# Designing a minibinder for a Myb/SANT-like protein

The target is a Myb/SANT-like domain-containing protein from Sesamum alatum.

Target sequence: MTRSNPSPNEKAVTKACWNYVPKPPPSPPSQQKHLYTPIWTPAHDQCFIDALWDKAMDGTFTGDSVSSYEAVKQATEIVNLVMKEAFSVDANYNRYIKLRERFETFSFLISCPEVNWDRWENILHAPEEFWEDVSERFPIAKAYEHAGEPNFTALRGIFQGCRPSSSKKINTNGSSGSSEKIGSHRR

Starting minibinder: MATIEELDEMFDNVEDEAEAKETYEAAADFLDANPDAFGEDPRTVIKITENMEKIKKIMRALQ

Folding the sequences together gives this model.
């Protein structure tokens, strides 16, 4: 076996990404405008996403509106501490809704037969006509024309694994819960 | 498709970018084929996901 374990310096680099490090390499300018704002950078996004995923893992976040708000409240405290910010819980709940929209839109895009996703480079290849058509229906899809979702694995951990699939089973039309969170509750 | 044990061995034996890409794709295929694991076995999903990001970051750092 000639492969070595990551060195302590490589592990330290990974930990530094958790504390505050811009995502390498930088996103295309068009993606940055769609996913981020001047006050909500890729580093804020990653910090918040990682905090939410941690809450999904410990079972306190089941995807209903009460547990989602509590998870967002706790993740907001972490972002404010780590990033030296003072975001309100309501502002970050709006970010949470946007994260769900990103997860659902990107999941849709990679399911389309017109789309070839290079998972290693995280690039979507599709005809220009596809992008024109899909962006009319889902404006956020413009973010993914030149680069895939930068946090898709973590968003799967938050939304795919901890989604209340059993709640959807209880509610045969489960779409109302998901639609309500995306379309109705902008808090 | 690789098993969890086979994935662990592949992650341990990555020596270059081609092997890293192959291992990454095998792990991604496993996660795609096992969507229920995200709710039923989240610790395993997290371990695989962390290893996928780790080999990618290591390969970038070596450039």
């Amino acid at each position: 076996m000639t492969r070595s374990n990551p060195s302590p310096n490589e592990k330290a680099v990974t930990k530094a990404c958790w504390n505050y490090v811009p995502k390498p390499p930088p996103s295309p300018p068009s993606q940055q405008k769609h996913l981020y704002t001047p006050i909500w950078t890729p580093a804020h996004d990653q910090c918040f996403i990682d905090a939410l995923w941690d809450k999904a893992m410990d079972g306190t976040f089941t995807g209903d509106s009460v547990s989602s708000y509590e998870a967002v409240k706790q993740a907001t405290e972490i972002v404010n501490l780590v990033m030296k910010e003072a975001f309100s819980v309501d502002a970050n709940y709006n970010r949470y809704i946007k994260l769900r929209e990103r997860f659902e839109t990107f999941s849709f895009l990679i399911s389309c037969p017109e789309v070839n996703w290079d998972r290693w480079e995280n690039i979507l290849h599709a005809p220009e006509e596809f992008w024109e058509d899909v962006s009319e229906r889902f404006p956020i899809a413009k973010a993914y024309e030149h680069a895939g979702e930068p946090n898709f694995t973590a968003l799967r951990g938050i939304f795919q694994g901890c989604r209340p699939s059993s709640s959807k089973k209880i509610n045969t039309n489960g779409s109302s819960g998901s639609s309500e969170k995306i379309g109705s509750h902008r808090r | 498709m690789a098993t969890i044990e086979e994935l662990d061995e592949m992650f341990d034996n990555v020596e270059d970018e081609a092997e890293a890409k192959e291992t990454y794709e095998a792990a991604a295929d496993f996660l795609d084929a096992n969507p229920d694991a995200f709710g039923e076995d989240p610790r395993t999903v997290i371990k695989i996901t962390e290893n996928m990001e780790k080999i990618k970051k290591i390969m970038r750092a070596l450039q």

Every structure and outcome here is a computed prediction, and none is measured.

## Trial 1

Q: What does F38M do in the binder's third helix?

A: Predicted binding is reduced. Phe38 lies against the target's Arg156, Gly157 and Gln160, whereas methionine touches Ala56 and Gly157. The binder shifts, gaining contacts elsewhere but losing its backbone hydrogen bond from Leu31 to target Arg156. A broad ring probably covers this patch better. The starting design remains the running best.

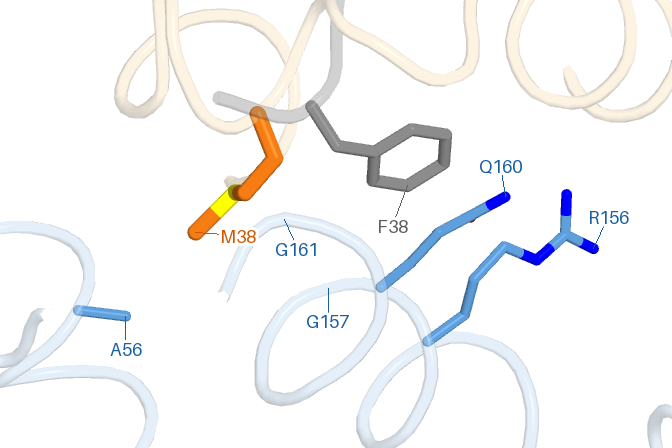
F38M beside target Ala56, Arg156, Gly157, Gln160 and Gly161, with the old side chain gray, the new orange and target residues blue. Dashes in these pictures mark polar contacts in a single prediction; the description keeps to bonds found in a majority of the models.

## Trial 2

Q: How does A20L fare in helix 2?

A: It ranks far lower and is dropped. Ala20 rests on the target's Trp120, and with leucine no reliable binding arrangement emerges. There may be room only for a small side chain.

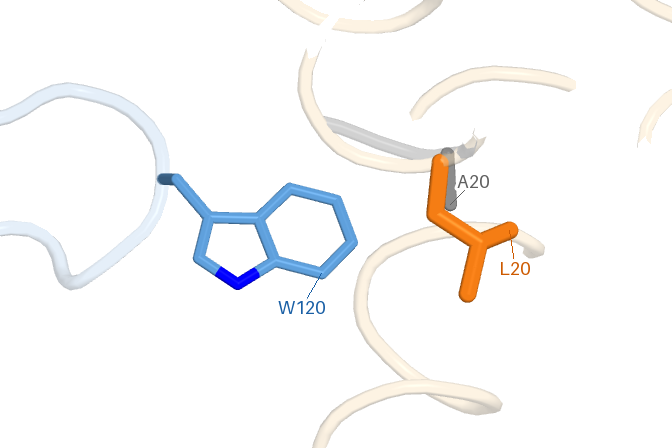
A20L near target Trp120, overlaid on the earlier pose.

## Trial 3

Q: What follows from K56M in helix 4?

A: The change is predicted to weaken binding greatly and is discarded. Lys56 both leans on the target's Trp120 and hydrogen-bonds to its backbone. Methionine keeps the packing but has no amino group to donate that bond, which plausibly explains the loss.

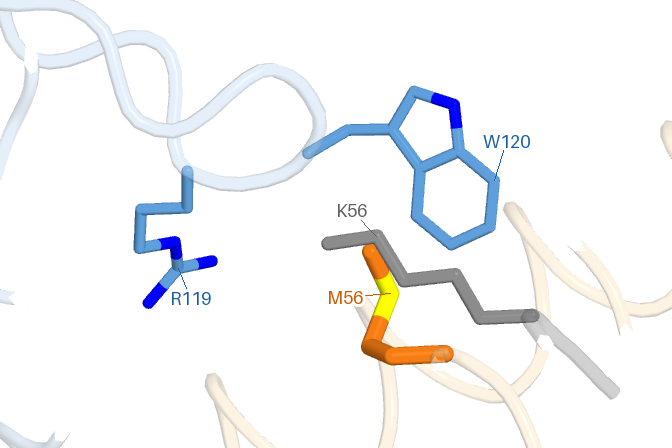
K56M with target Arg119 and Trp120.

## Trial 4

Q: What happens when E25R in helix 2 joins R60L in helix 4?

A: The pair is predicted to be very damaging and is left behind. Glu25 forms a salt bridge with the target's Arg119, while Arg60 only grazes target Pro25. The variant has no dependable pose. Repulsion between arginines is a likely contributor, though neither change is tested alone.

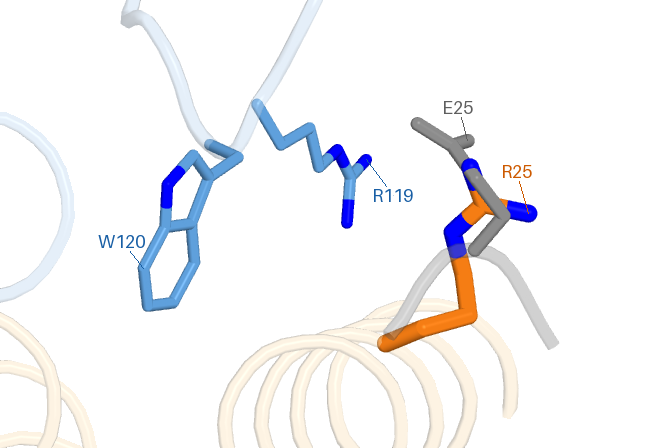
E25R with target Arg119 and Trp120.

## Trial 5

Q: How does Y24H in helix 2 compare with the running best?

A: Predicted binding is improved, and Y24H is carried forward. Like tyrosine, histidine sits against the target's Arg119 and Trp120, although the binder shifts. The smaller polar ring may fit more comfortably, but the contacts do not reveal why it helps.

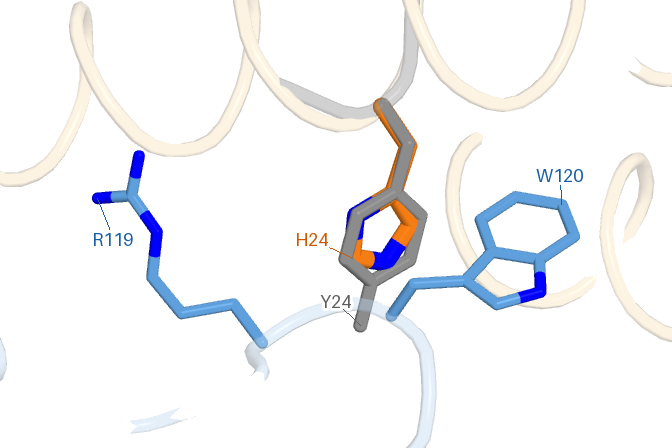
Y24H with target Arg119 and Trp120, the old binder overlaid on the new pose.

## Trial 6

Q: What about H24F together with M59I in helix 4?

A: This variant ranks lower, so His24 and Met59 stay. Phe24 still meets the target's Arg119 and Trp120, and Ile59 still meets Trp120, but the binder's Phe38 slips off target Thr153. Either the larger, nonpolar ring or the branched isoleucine could be responsible.

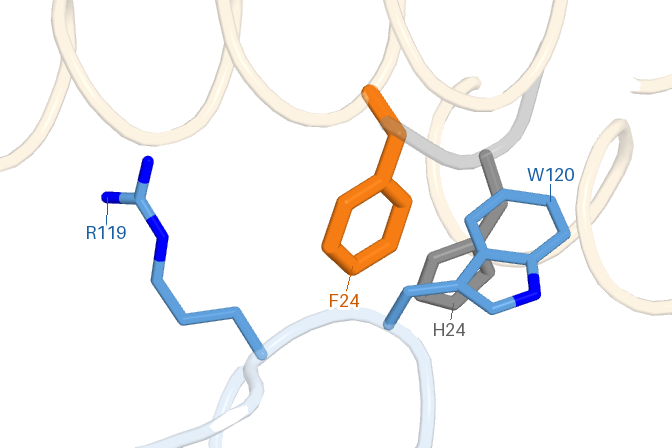
H24F with target Arg119 and Trp120.

## Trial 7

Q: What comes of pairing A20T with A61L, near the binder's C-terminus?

A: Predicted binding is sharply reduced, and neither change is kept. Ala20 contacts the target's Trp120, and Ala61 just brushes Cys17; with both enlarged, no trustworthy pose is found. Crowding at position 20 would agree with trial 2, but Leu61 may contribute.

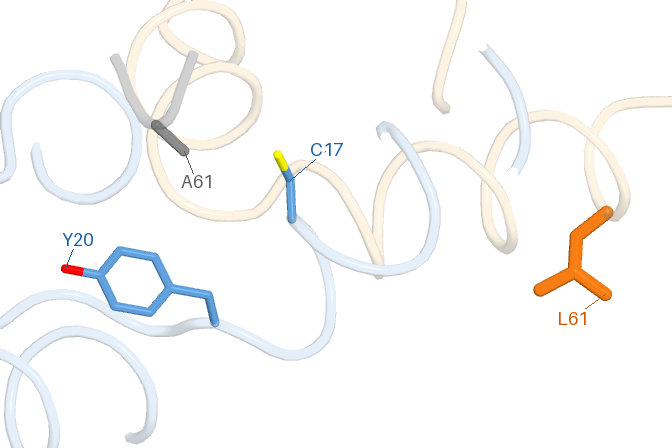
A61L near target Cys17 and Tyr20, overlaid on the earlier pose.

## Trial 8

Q: How do P42G and T49S, both in helix 4, fare?

A: They are predicted to be advantageous and enter the running best. Pro42 presses on the target's Trp53 and Met57, which glycine hardly reaches, while Ser49 retains threonine's contact with Thr153. The binder's Arg43 gains a salt bridge to target Asp54. Smaller residues may let the helix settle differently, though the credit cannot be divided.

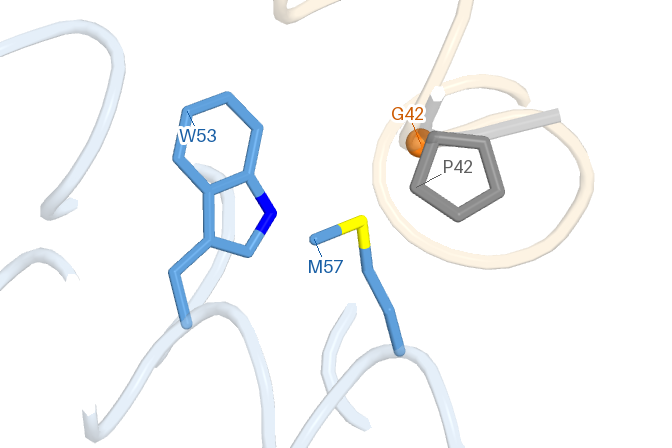
P42G with target Trp53 and Met57.

## Trial 9

Q: What does S49L do at one of those positions?

A: It ranks far lower, and Ser49 stays. Leucine touches the target's Trp53 as well as Thr153, but the binder moves, and its Arg43 and Arg60 lose their salt bridges to target Asp54 and Glu121. The extra bulk seems to push the helix out of place.

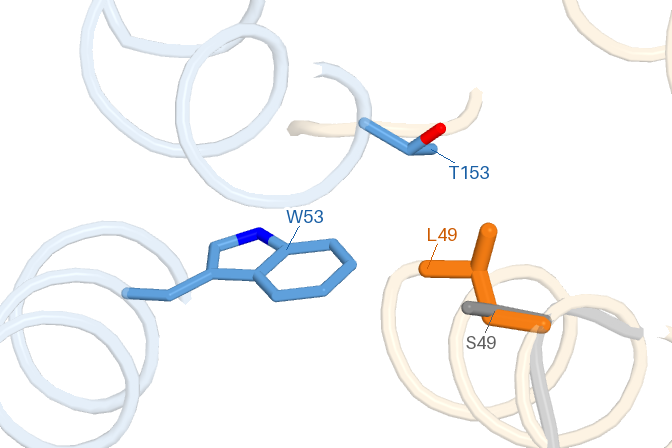
S49L with target Trp53 and Thr153, the old binder overlaid on the new pose.

## Trial 10

Q: What is the effect of G39V in helix 3 with K57A in helix 4?

A: They are predicted to strengthen binding, and both are adopted. Gly39 scarcely reaches the target's Gly161, whereas valine packs against Ala56. Ala57 preserves lysine's contact with target Pro22. The binder's Phe11 and Asn51 now meet target Trp18, and its Phe38 meets Gln160. This added packing may outweigh the loss of the binder's Ile46 contact with Met57 and its Arg60 salt bridge to Glu121.

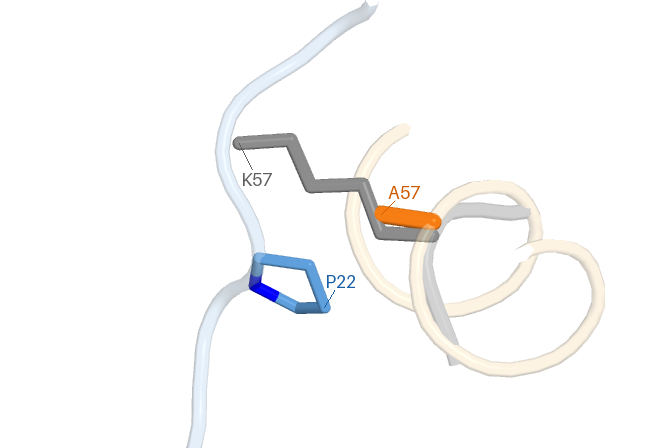
K57A with target Pro22, the old binder overlaid on the new pose.

## Trial 11

Q: Where do E17R in helix 2 and I58V in helix 4 lead?

A: Predicted binding is greatly reduced, so the running best stands. Glu17 skims the target's Trp120, and arginine finds no lasting partner. Ile58 covers target Cys17 and Trp18, while the shorter valine only brushes Trp18. The binder's Glu25 and Ala28 also lose target Arg119. Thinner packing, the reversed charge or both may be at work.

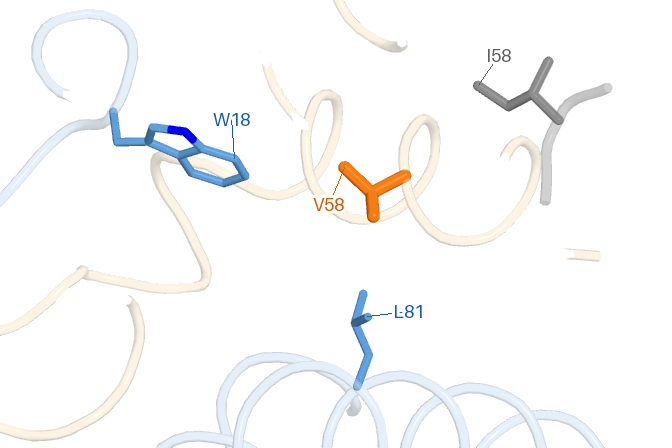
I58V with target Trp18 and Leu81, the old binder overlaid on the new pose.

## Trial 12

Q: What happens with F38L and G42F together?

A: The design ranks lower and is set aside. Phe38 spans the target's Thr153, Arg156, Gly157 and Gln160, and its backbone hydrogen-bonds to Trp53; leucine holds no stable contact. Position 42 leaves the edge of target Trp53 and Met57, its new ring lying on Arg156, Gln160 and Gly161 in a different binding pose. That ring apparently cannot stand in for Phe38.

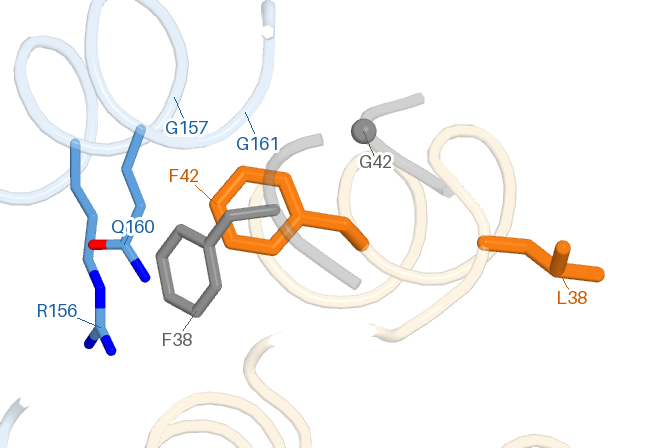
F38L and G42F with target Arg156, Gly157, Gln160 and Gly161, the old binder overlaid on the new pose.

## Trial 13

Q: How does D32T in helix 2 fare alongside I55F in helix 4?

A: The combination is predicted to be highly damaging and is rejected. Asp32 forms salt bridges with the target's Arg119 and Arg156, and Ile55 touches Trp18 and Trp120. No convincing pose remains. Threonine lacks the charge and phenylalanine may crowd the tryptophans, so either could be the cause.

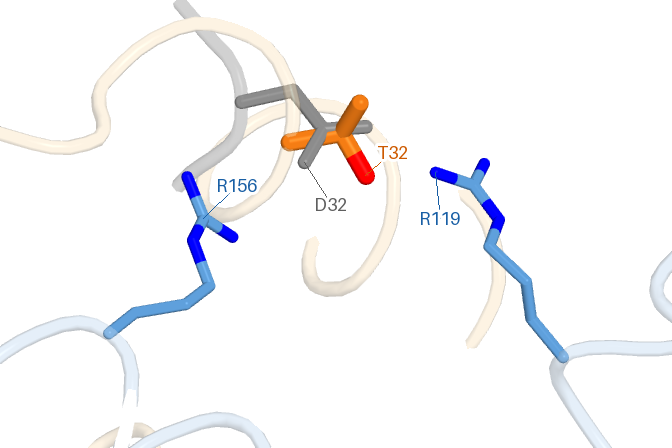
D32T near target Arg119 and Arg156, overlaid on the earlier pose.

## Trial 14

Q: What does K21G do in helix 2?

A: It is predicted to weaken binding severely, so Lys21 stays. Lysine lies against the target's Trp120, and the glycine variant cannot be placed with confidence. Glycine removes that packing surface and may also loosen the helix.

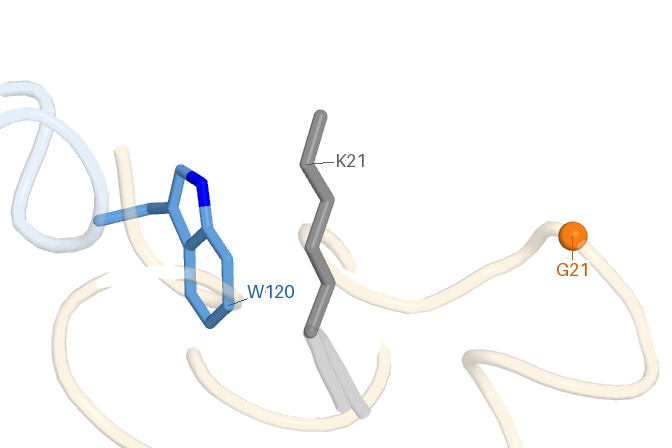
K21G near target Trp120, overlaid on the earlier pose.

## Trial 15

Q: What results from F11L in helix 1 with L31E in helix 2?

A: The pair ranks far lower and is not kept. Leu11 fails to hold phenylalanine's contact with the target's Trp18. Glu31 replaces leucine's backbone hydrogen bond to target Arg156 with salt bridges to Arg119 and Arg156, and also touches Thr153. However, the binder's Glu25 and Asp29 lose Arg119, and its Ala20 loses Trp120. The new acid may merely compete with existing ones, though F11L could matter too.

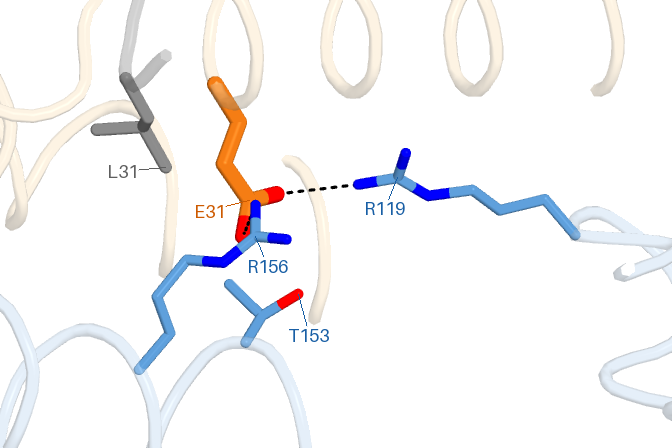
L31E with target Arg119, Thr153 and Arg156.

## What this target wants

The best design comes from trial 10 and carries Y24H, G39V, P42G, T49S and K57A. It ranks far higher than the start, with a confidently predicted interface.

Final sequence: MATIEELDEMFDNVEDEAEAKETHEAAADFLDANPDAFVEDGRTVIKISENMEKIKAIMRALQ

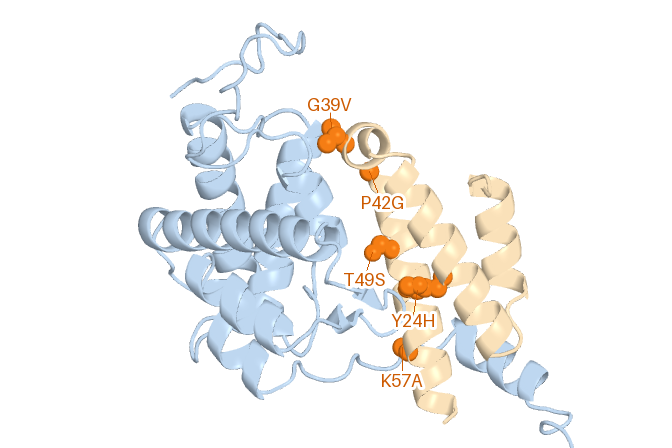
The final complex, with the target pale blue, the binder pale orange and side chains that differ from the start as orange spheres.

The predictions favor a close fit around the target's Trp120: small Ala20, His24 rather than tyrosine, the long side chains of Lys21 and Met59, and Lys56 with its hydrogen bond. They also favor the binder's acidic Glu25, Asp29 and Asp32 facing target Arg119, with Asp32 reaching Arg156 too.

Elsewhere, the preferred binder has aromatic Phe38 across the target's patch from Thr153 to Gln160, Val39 on Ala56 and small Ser49 on Thr153. Its hydrophobic Phe11, Ile55 and Ile58 cover target Trp18. Several of these preferences rest on paired changes and are less certain.

The predictions argue against bulk at binder positions 20 and 49, glycine at 21, methionine at 38 or 56, and new contacts that come at the cost of established salt bridges.